This set concerns 6-carboxy-5,6,7,8-tetrahydropterin synthase from Cellvibrionales, the target, and a small helical protein designed to bind it.

Target sequence: MHTVELYKEFRFDAAHFLPHAPDGHPNKRMHGHSFRVSVFMRGAPNAETGLLQDLQEVNEAIAKVHDLLDHNTLNEIAGLEVPTLENLSIFIFNALADALPTLYKVGVHRDSLHEGCEYVGRAA
Starting binder sequence: GHLSPAALRAIARLIDYLRRNGIDPFDVFFPDDDDDDDVTWDDVFHNFFQFFEHYEYSEEASELLHLMTRYFKQYRHDPNFHRELREMIRNR

Computed backbone of the complex, before any changes:
Amino acid sequence: MHTVELYKEFRFDAAHFLPHAPDGHPNKRMHGHSFRVSVFMRGAPNAETGLLQDLQEVNEAIAKVHDLLDHNTLNEIAGLEVPTLENLSIFIFNALADALPTLYKVGVHRDSLHEGCEYVGRAA
Amino acid sequence: GHLSPAALRAIARLIDYLRRNGIDPFDVFFPDDDDDDDVTWDDVFHNFFQFFEHYEYSEEASELLHLMTRYFKQYRHDPNFHRELREMIRNR
């Protein structure tokens, strides 16, 4: 038996500010980012079907999270009042976890700024 | 689609802000607009946020971003929004 990581990515654009940034810091003002999210499932494929996780189920779970985040001000979403990359990656993991039992890791990236956060929410 | 008077005013404020700051609004929303009938609403929104990702926000720019994010969300399913936005930029 082999352990694999299966993944899907999605993109969203949203506005935010960091309420605890110092006065005058650019992050204290409302600004926008493009985010790339990578969703990783991990485990052994089923021996009969060859599948770790049905990607249509992954797409459906992602669509709900995408609709919540995209075109929104993140600070106005319950649980994202302090919308750092760290908190956003944890939030997305938790929003997907019930629907995706094989969910292992969520990455949130700002590719144009060459930065990101990866949250491993399930033990390897 | 039918943009509300409030949405039209918000877009006009944004266009005026960009021009006052020496920014061509077409470069913000339509940077790759060579021969492109297939620019989607999502492309326009993404281009807007990509442009402003490195931008140093004034308080006015931040307010305009907040307003525009709300109107982009409100009109996300309007198939004509990108065409109406293009026309507003041309005429203003």

Every structure and every binding outcome below is computed, not measured; plausible as they are, they remain predictions.

Trial 1: H46K, E56R, T69R

If H46K, E56R and T69R were made together in the starting binder, would you call the result a stronger or weaker binder?

Result: Weaker, by prediction, so the starting binder stays the working design. In it, H46 on helix 3 packs against the target's R11 and D13 and hydrogen-bonds to D13. T69 on helix 4 packs on N72, while E56, in a loop, has no steady contact. The model cannot place the variant reliably, so its new contacts are unknown. K46 would bring positive charge near R11, a plausible cost, but the trial cannot separate the three mutations.

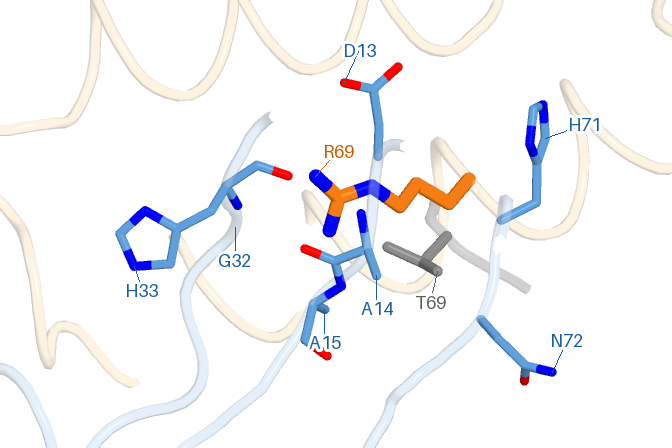
Close-up of T69R laid onto the earlier design's pose, with the old side chain gray, the new one orange and target residues including A15, H71 and N72 blue. In every panel, a dashed line is a polar contact in that particular model; only those that persist from model to model count as bonds in the text.

Trial 2: H46Q, E53A, S62T

Suppose H46Q, E53A and S62T were introduced into the binder. What would happen to its binding?

Result: It would probably weaken, and the working design is unchanged. Before the mutations, E53, in a loop, hydrogen-bonds to the target's H33 and S112 and to the backbone of S34, and it packs on H33 and L113. H46 contacts R11 and D13; S62, on helix 4, hydrogen-bonds to the backbone of M30. The variant's pose is too uncertain to read. Alanine cannot replace the hydrogen bonds of E53's side chain, which may explain part of the loss, though the other two mutations could share in it.

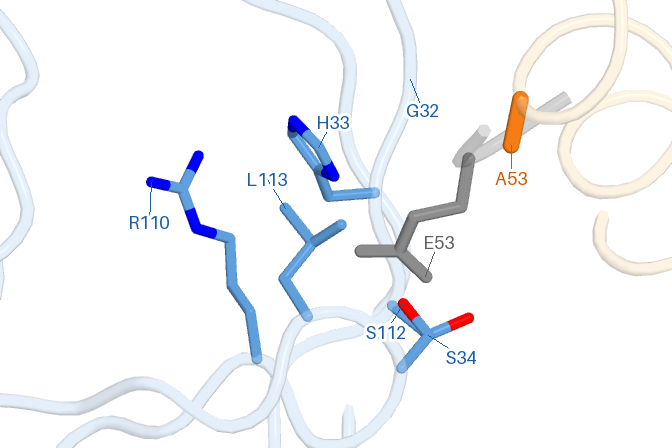
Close-up of E53A, with the target's H33, S34, S112 and L113 among the residues drawn.

Trial 3: E59F

Hey, E59F: good idea or bad idea for binding?

Result: Bad idea; predicted binding drops, and the mutation is not kept. E59 sits in a loop and makes only glancing contact with the target's R29. No dependable pose is available for F59. This mutation is made alone, so the drop belongs to it, but so slight an original contact does not explain why it happens.

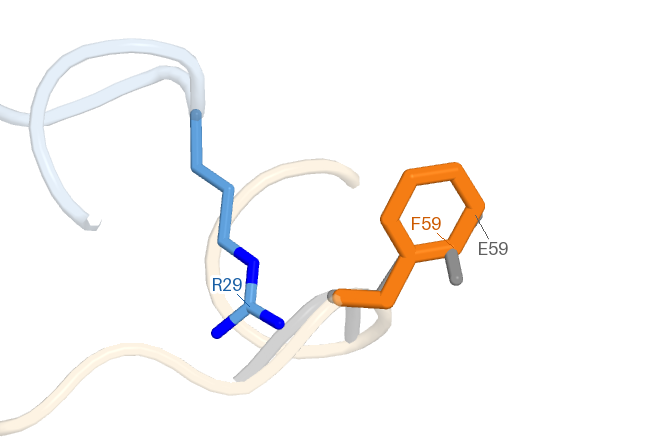
Close-up of E59F beside the target's R29.

Trial 4: F45T, F49I, S62Y

I'm curious, and would appreciate your insight, about whether F45T, F49I and S62Y together leave the target bound more firmly than the working design does.

Result: No, less firmly, according to the prediction, and the working design stands. On helix 3, F45 packs on the target's D13 and H71, and F49 packs on D13, A14, A15 and G32. On helix 4, S62 holds the backbone of M30. Where the new side chains settle is unclear. Two aromatic rings are lost from helix 3 at once, which may cost packing, but the part played by each mutation stays unknown.

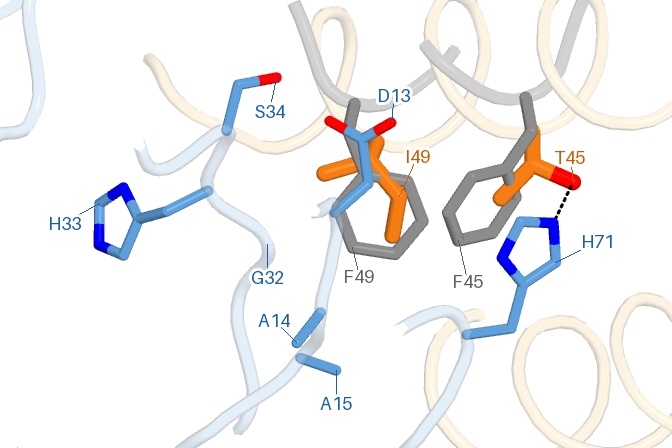
Close-up of F49I and F45T, with target residues including D13, A14, A15 and H71.

Trial 5: K73R

Does K73R bring about stronger binding than that of the working design?

Result: Yes, much stronger binding is predicted, and K73R is carried forward. K73, on helix 4, packs on the target's H71 and N72. R73 keeps that packing, and its side chain adds hydrogen bonds to the backbone of D67 and D70. Elsewhere, L65 now reaches G32 and F72 packs on H71, while R76 gives up its salt bridge with D70. Arginine keeps lysine's positive charge but can form more hydrogen bonds, which probably suits this stretch of exposed backbone and acidic residues.

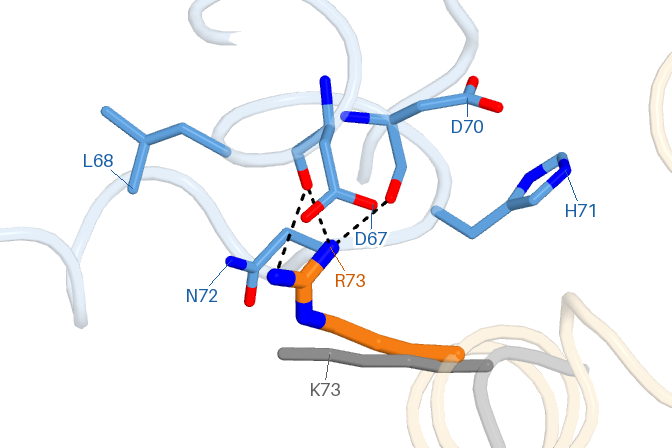
Close-up of K73R, with the target's D67, L68, D70, H71 and N72.

Trial 6: Y17D, F45V, E59P

Explain what Y17D, F45V and E59P, made together, do to the binding of the binder.

Result: They enhance it, by prediction, and all three join the working design. Y17, on helix 1, has no steady contact before or after. V45 still packs on the target's H71, as F45 does. P59 loses the faint touch on R29. Around them, H46 gains a hydrogen bond to S34, F49 gains packing on A15 but leaves G32, and F52 pairs backbone to backbone with G32. E53 loses its bond to the backbone of S34, and Y57 its backbone bond to R29. With gains and losses mixed, the contacts do not show which mutation helps.

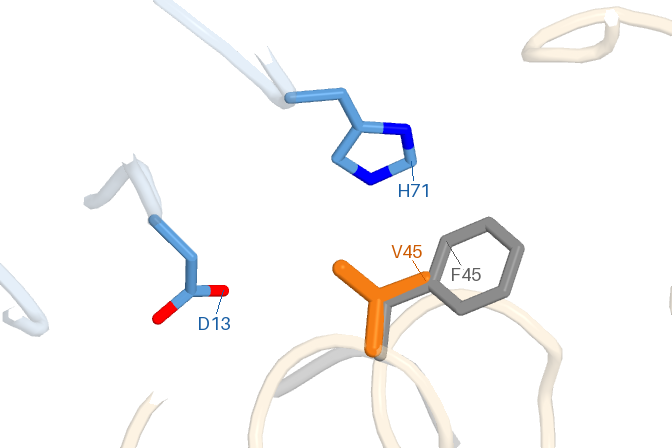
Close-up of F45V, with the target's D13 and H71.

Trial 7: R9E

If R9E were made, would you call the result a stronger or weaker binder?

Result: Neither; it is predicted to be comparable to before, so the working design stays as it is. R9, on helix 1, has no steady contact with the target, and nor does E9. Even a full reversal of charge seems to matter little here, probably because the position lies away from the interface.

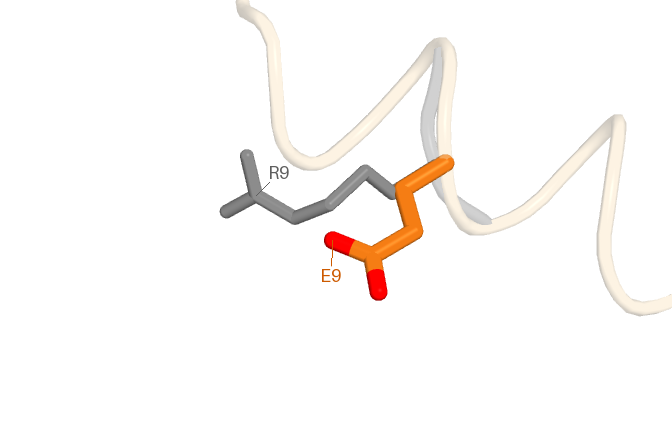
Close-up of R9E, with no target residue near enough to be drawn.

Trial 8: V45N

Suppose V45N were introduced into the binder. What would happen to its binding?

Result: It would probably weaken, and V45 is retained. V45 packs on the target's H71. N45 does the same and adds a hydrogen bond to H71, while F49 also reaches H71 and Q50 bonds to the backbone of S34. The contact list grows, yet the prediction falls. Perhaps a polar side chain gives up more nonpolar packing at this spot than its new hydrogen bond repays.

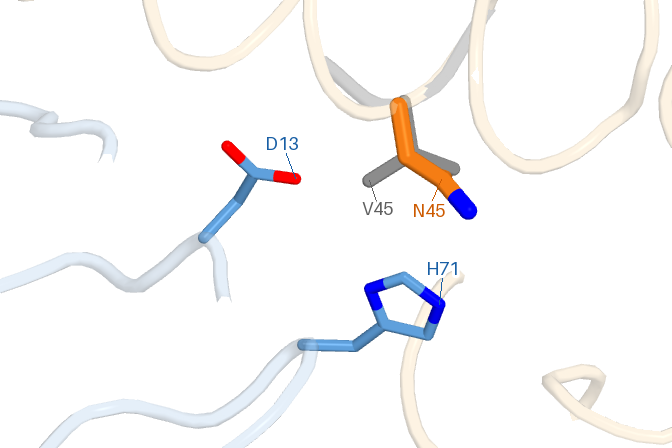
Close-up of V45N, with the target's D13 and H71.

Trial 9: F26L

Hey, F26L: good idea or bad idea for binding?

Result: Neither, really. Binding is predicted to hold steady, and the mutation is not adopted. F26, on helix 2, has no steady contact with the target, and L26 has none either. Both side chains are nonpolar, so the exchange is a mild one, made away from the target.

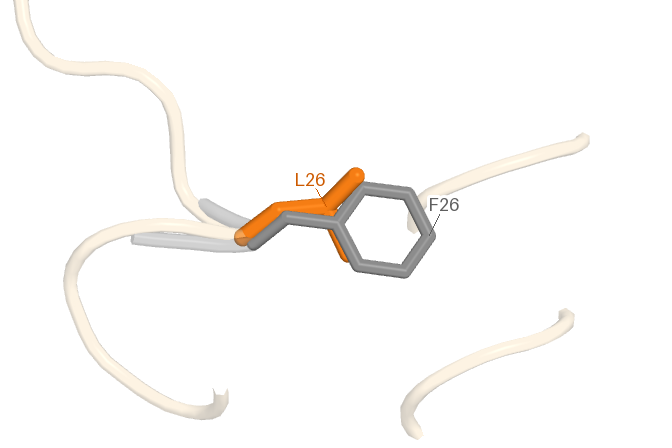
Close-up of F26L, with no target residue near enough to be drawn.

Trial 10: T69V

I'm curious, and would appreciate your insight, about whether T69V leaves the target bound more firmly than the working design does.

Result: No, less firmly, the model predicts, so T69 stays. Both T69 and V69 pack on the target's N72, and in the variant F49 also touches H71. The two side chains are close in size, but valine lacks threonine's hydroxyl. A likely reading is that a nonpolar side chain suits the polar N72 less well.

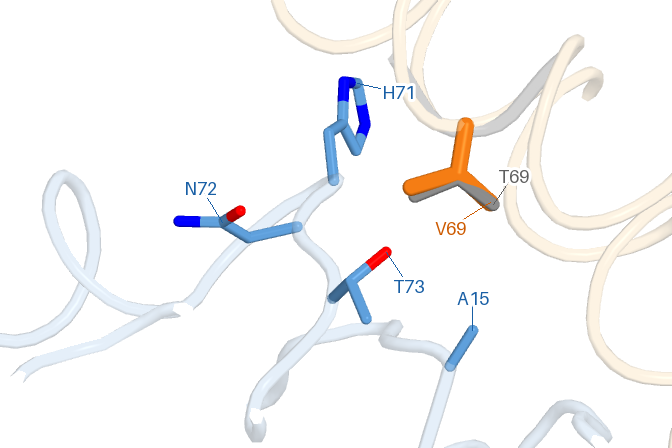
Close-up of T69V, with the target's A15, H71, N72 and T73.

Trial 11: D43E

Does D43E bring about stronger binding than that of the working design?

Result: No; predicted binding matches the working design, which is left alone. D43 is on helix 3 but has no steady contact with the target, and E43 makes none. The charge is the same and the side chain only slightly longer, so little change is expected.

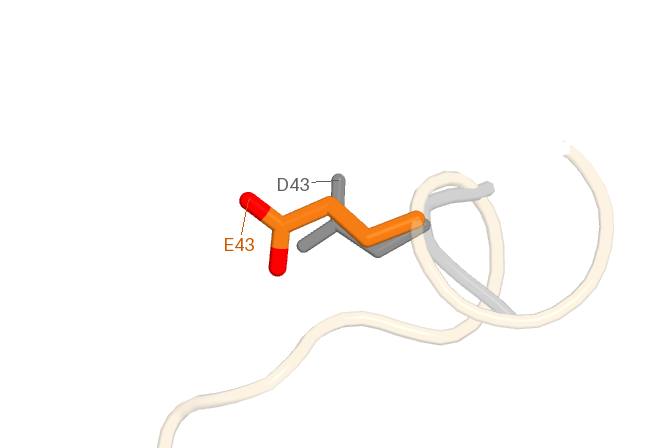
Close-up of D43E, with no target residue near enough to be drawn.

Trial 12: D36P, Y57M, H66Y

Explain what D36P, Y57M and H66Y, made together, do to the binding of the binder.

Result: They leave it about unchanged, by prediction, and none is carried forward. D36 has no steady contact, before or after. Y57 has none in the working design, and M57 only grazes the target's R29 and M30. H66, on helix 4, packs on M30 and T73 and hydrogen-bonds to E76; Y66 keeps all of this and packs on E76 too. S62, however, loses its contacts with M30. Tyrosine is aromatic and can hydrogen-bond, as histidine can, so it seems a fair substitute, although effects within the group could cancel.

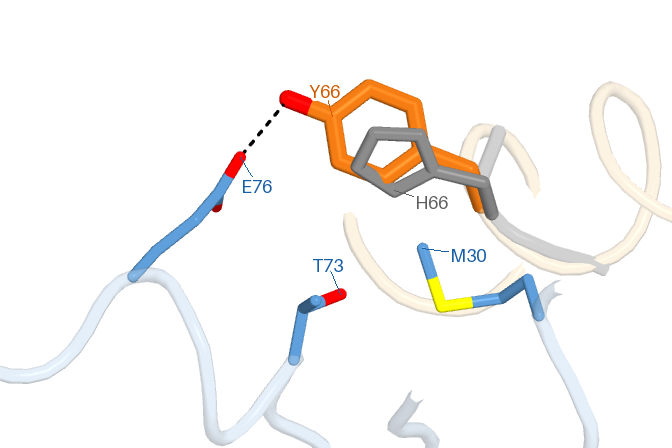
Close-up of H66Y, with the target's M30, T73 and E76.

Trial 13: T69M

If T69M were made, would you call the result a stronger or weaker binder?

Result: Weaker, and by a wide margin in the prediction; T69 is kept. T69 packs on the target's N72 alone, whereas M69 packs on A15, H71 and N72. H77 also gains a hydrogen bond to D67. Against this, S62 no longer packs on M30, and H66 loses both T73 and its hydrogen bond to E76. The larger, nonpolar methionine may gain its own contacts at the expense of its neighbors'.

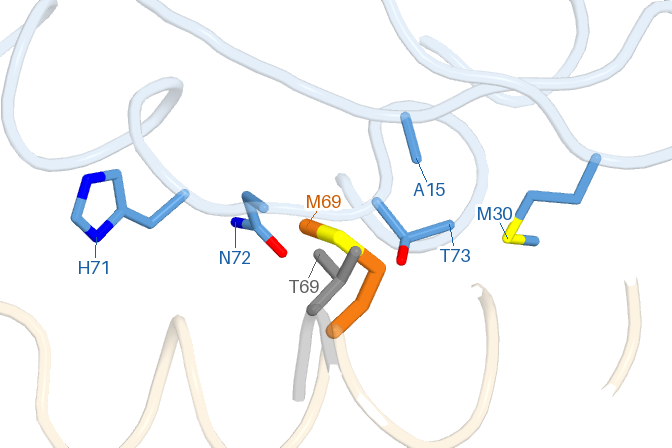
Close-up of T69M, with the target's A15, M30, H71, N72 and T73.

Trial 14: H46Y, S62D, H77F

Suppose H46Y, S62D and H77F were introduced into the binder. What would happen to its binding?

Result: It would probably weaken, and the working design holds. H46 hydrogen-bonds to the target's R11, D13 and S34; Y46 only packs on S34. D62 keeps the bond to the backbone of M30 and adds a salt bridge with R29. At 77, in a loop, either residue merely brushes D67. The bonds lost at 46 are a reasonable suspect, but the trial does not isolate them.

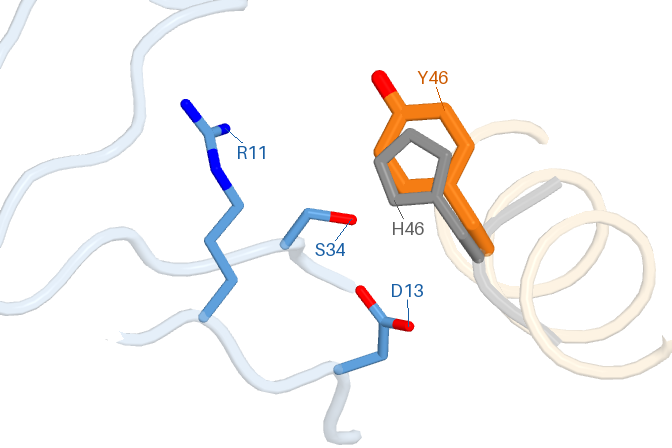
Close-up of H46Y, with the target's R11, D13 and S34.

Trial 15: F49M, S62E, F72E

Hey, F49M, S62E and F72E together: good idea or bad idea for binding?

Result: Bad idea; predicted binding drops sharply, and all three are discarded. F49 packs on the target's D13, A14 and A15. F72, on helix 4, packs on H71 and hydrogen-bonds to it through its own backbone. S62 holds M30. The variant has no pose worth trusting. Losing two aromatic side chains from the interface probably hurts, but the damage cannot be divided among the three.

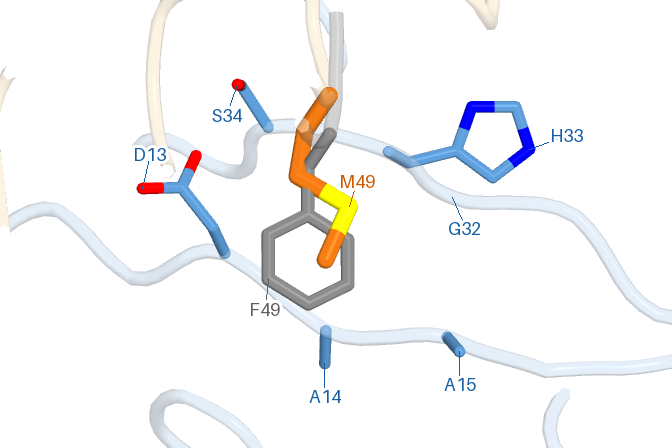
Close-up of F49M, with target residues including D13, A14, A15 and G32.

Trial 16: F52W

I'm curious, and would appreciate your insight, about whether F52W leaves the target bound more firmly than the working design does.

Result: No, less firmly, by prediction, and F52 remains. On helix 3, F52 meets the target's G32 through a backbone-to-backbone hydrogen bond, and W52 retains it. H46 even gains packing on R11. Nothing in these contacts accounts for the weakening.

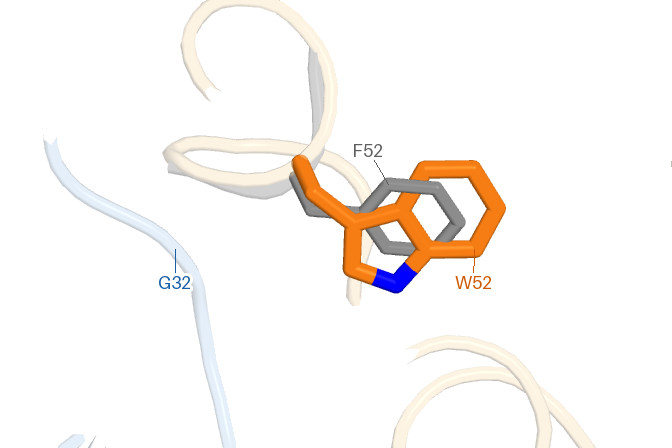
Close-up of F52W, with the target's G32.

Trial 17: V45I

Does V45I bring about stronger binding than that of the working design?

Result: No; predicted binding is about equal, so V45 stays. Valine and isoleucine both pack on the target's H71, and with I45 in place F49 touches H71 as well. Both side chains are nonpolar and branched, which probably makes them interchangeable here.

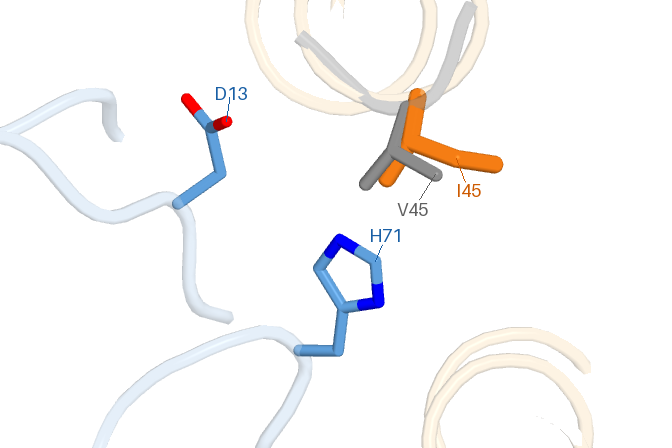
Close-up of V45I, with the target's D13 and H71.

What the target wants

The best design overall is the starting binder with K73R, Y17D, F45V and E59P, and it is predicted to bind far better than the start.

Final binder sequence: GHLSPAALRAIARLIDDLRRNGIDPFDVFFPDDDDDDDVTWDDVVHNFFQFFEHYEYSPEASELLHLMTRYFRQYRHDPNFHRELREMIRNR

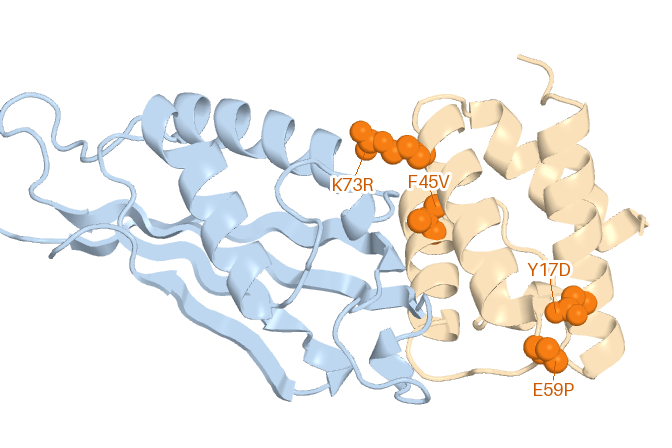
The whole final complex, target pale blue and binder pale orange, with the side chains that differ from the start as orange spheres.

The predictions favor a binder that lays helices 3 and 4 across the target. The clearest lesson is at 73, where arginine outdoes lysine by reaching the backbone of D67 and D70 while packing on H71 and N72. Position 45 wants a nonpolar side chain against H71: valine and isoleucine serve equally, and asparagine does worse despite its extra hydrogen bond. Position 69 favors small, polar threonine beside N72; valine weakens binding and methionine weakens it badly.

Other lessons are less certain, because the mutations came in groups. H46, with its hydrogen bonds to R11, D13 and S34, and E53, bonded to H33 and S112, look worth keeping. So do the aromatic F49, against D13, A14 and A15, and F72, against H71. At 66, an aromatic side chain that can hydrogen-bond to E76 seems suitable, whether histidine or tyrosine. S62 holds the backbone of M30, but its importance is unsettled.

Avoid phenylalanine at 59 and tryptophan at 52, even though the contacts do not say why. Positions 9, 26 and 43, away from the target, offer little to gain from the changes tried. Above all, a longer list of contacts does not guarantee stronger predicted binding.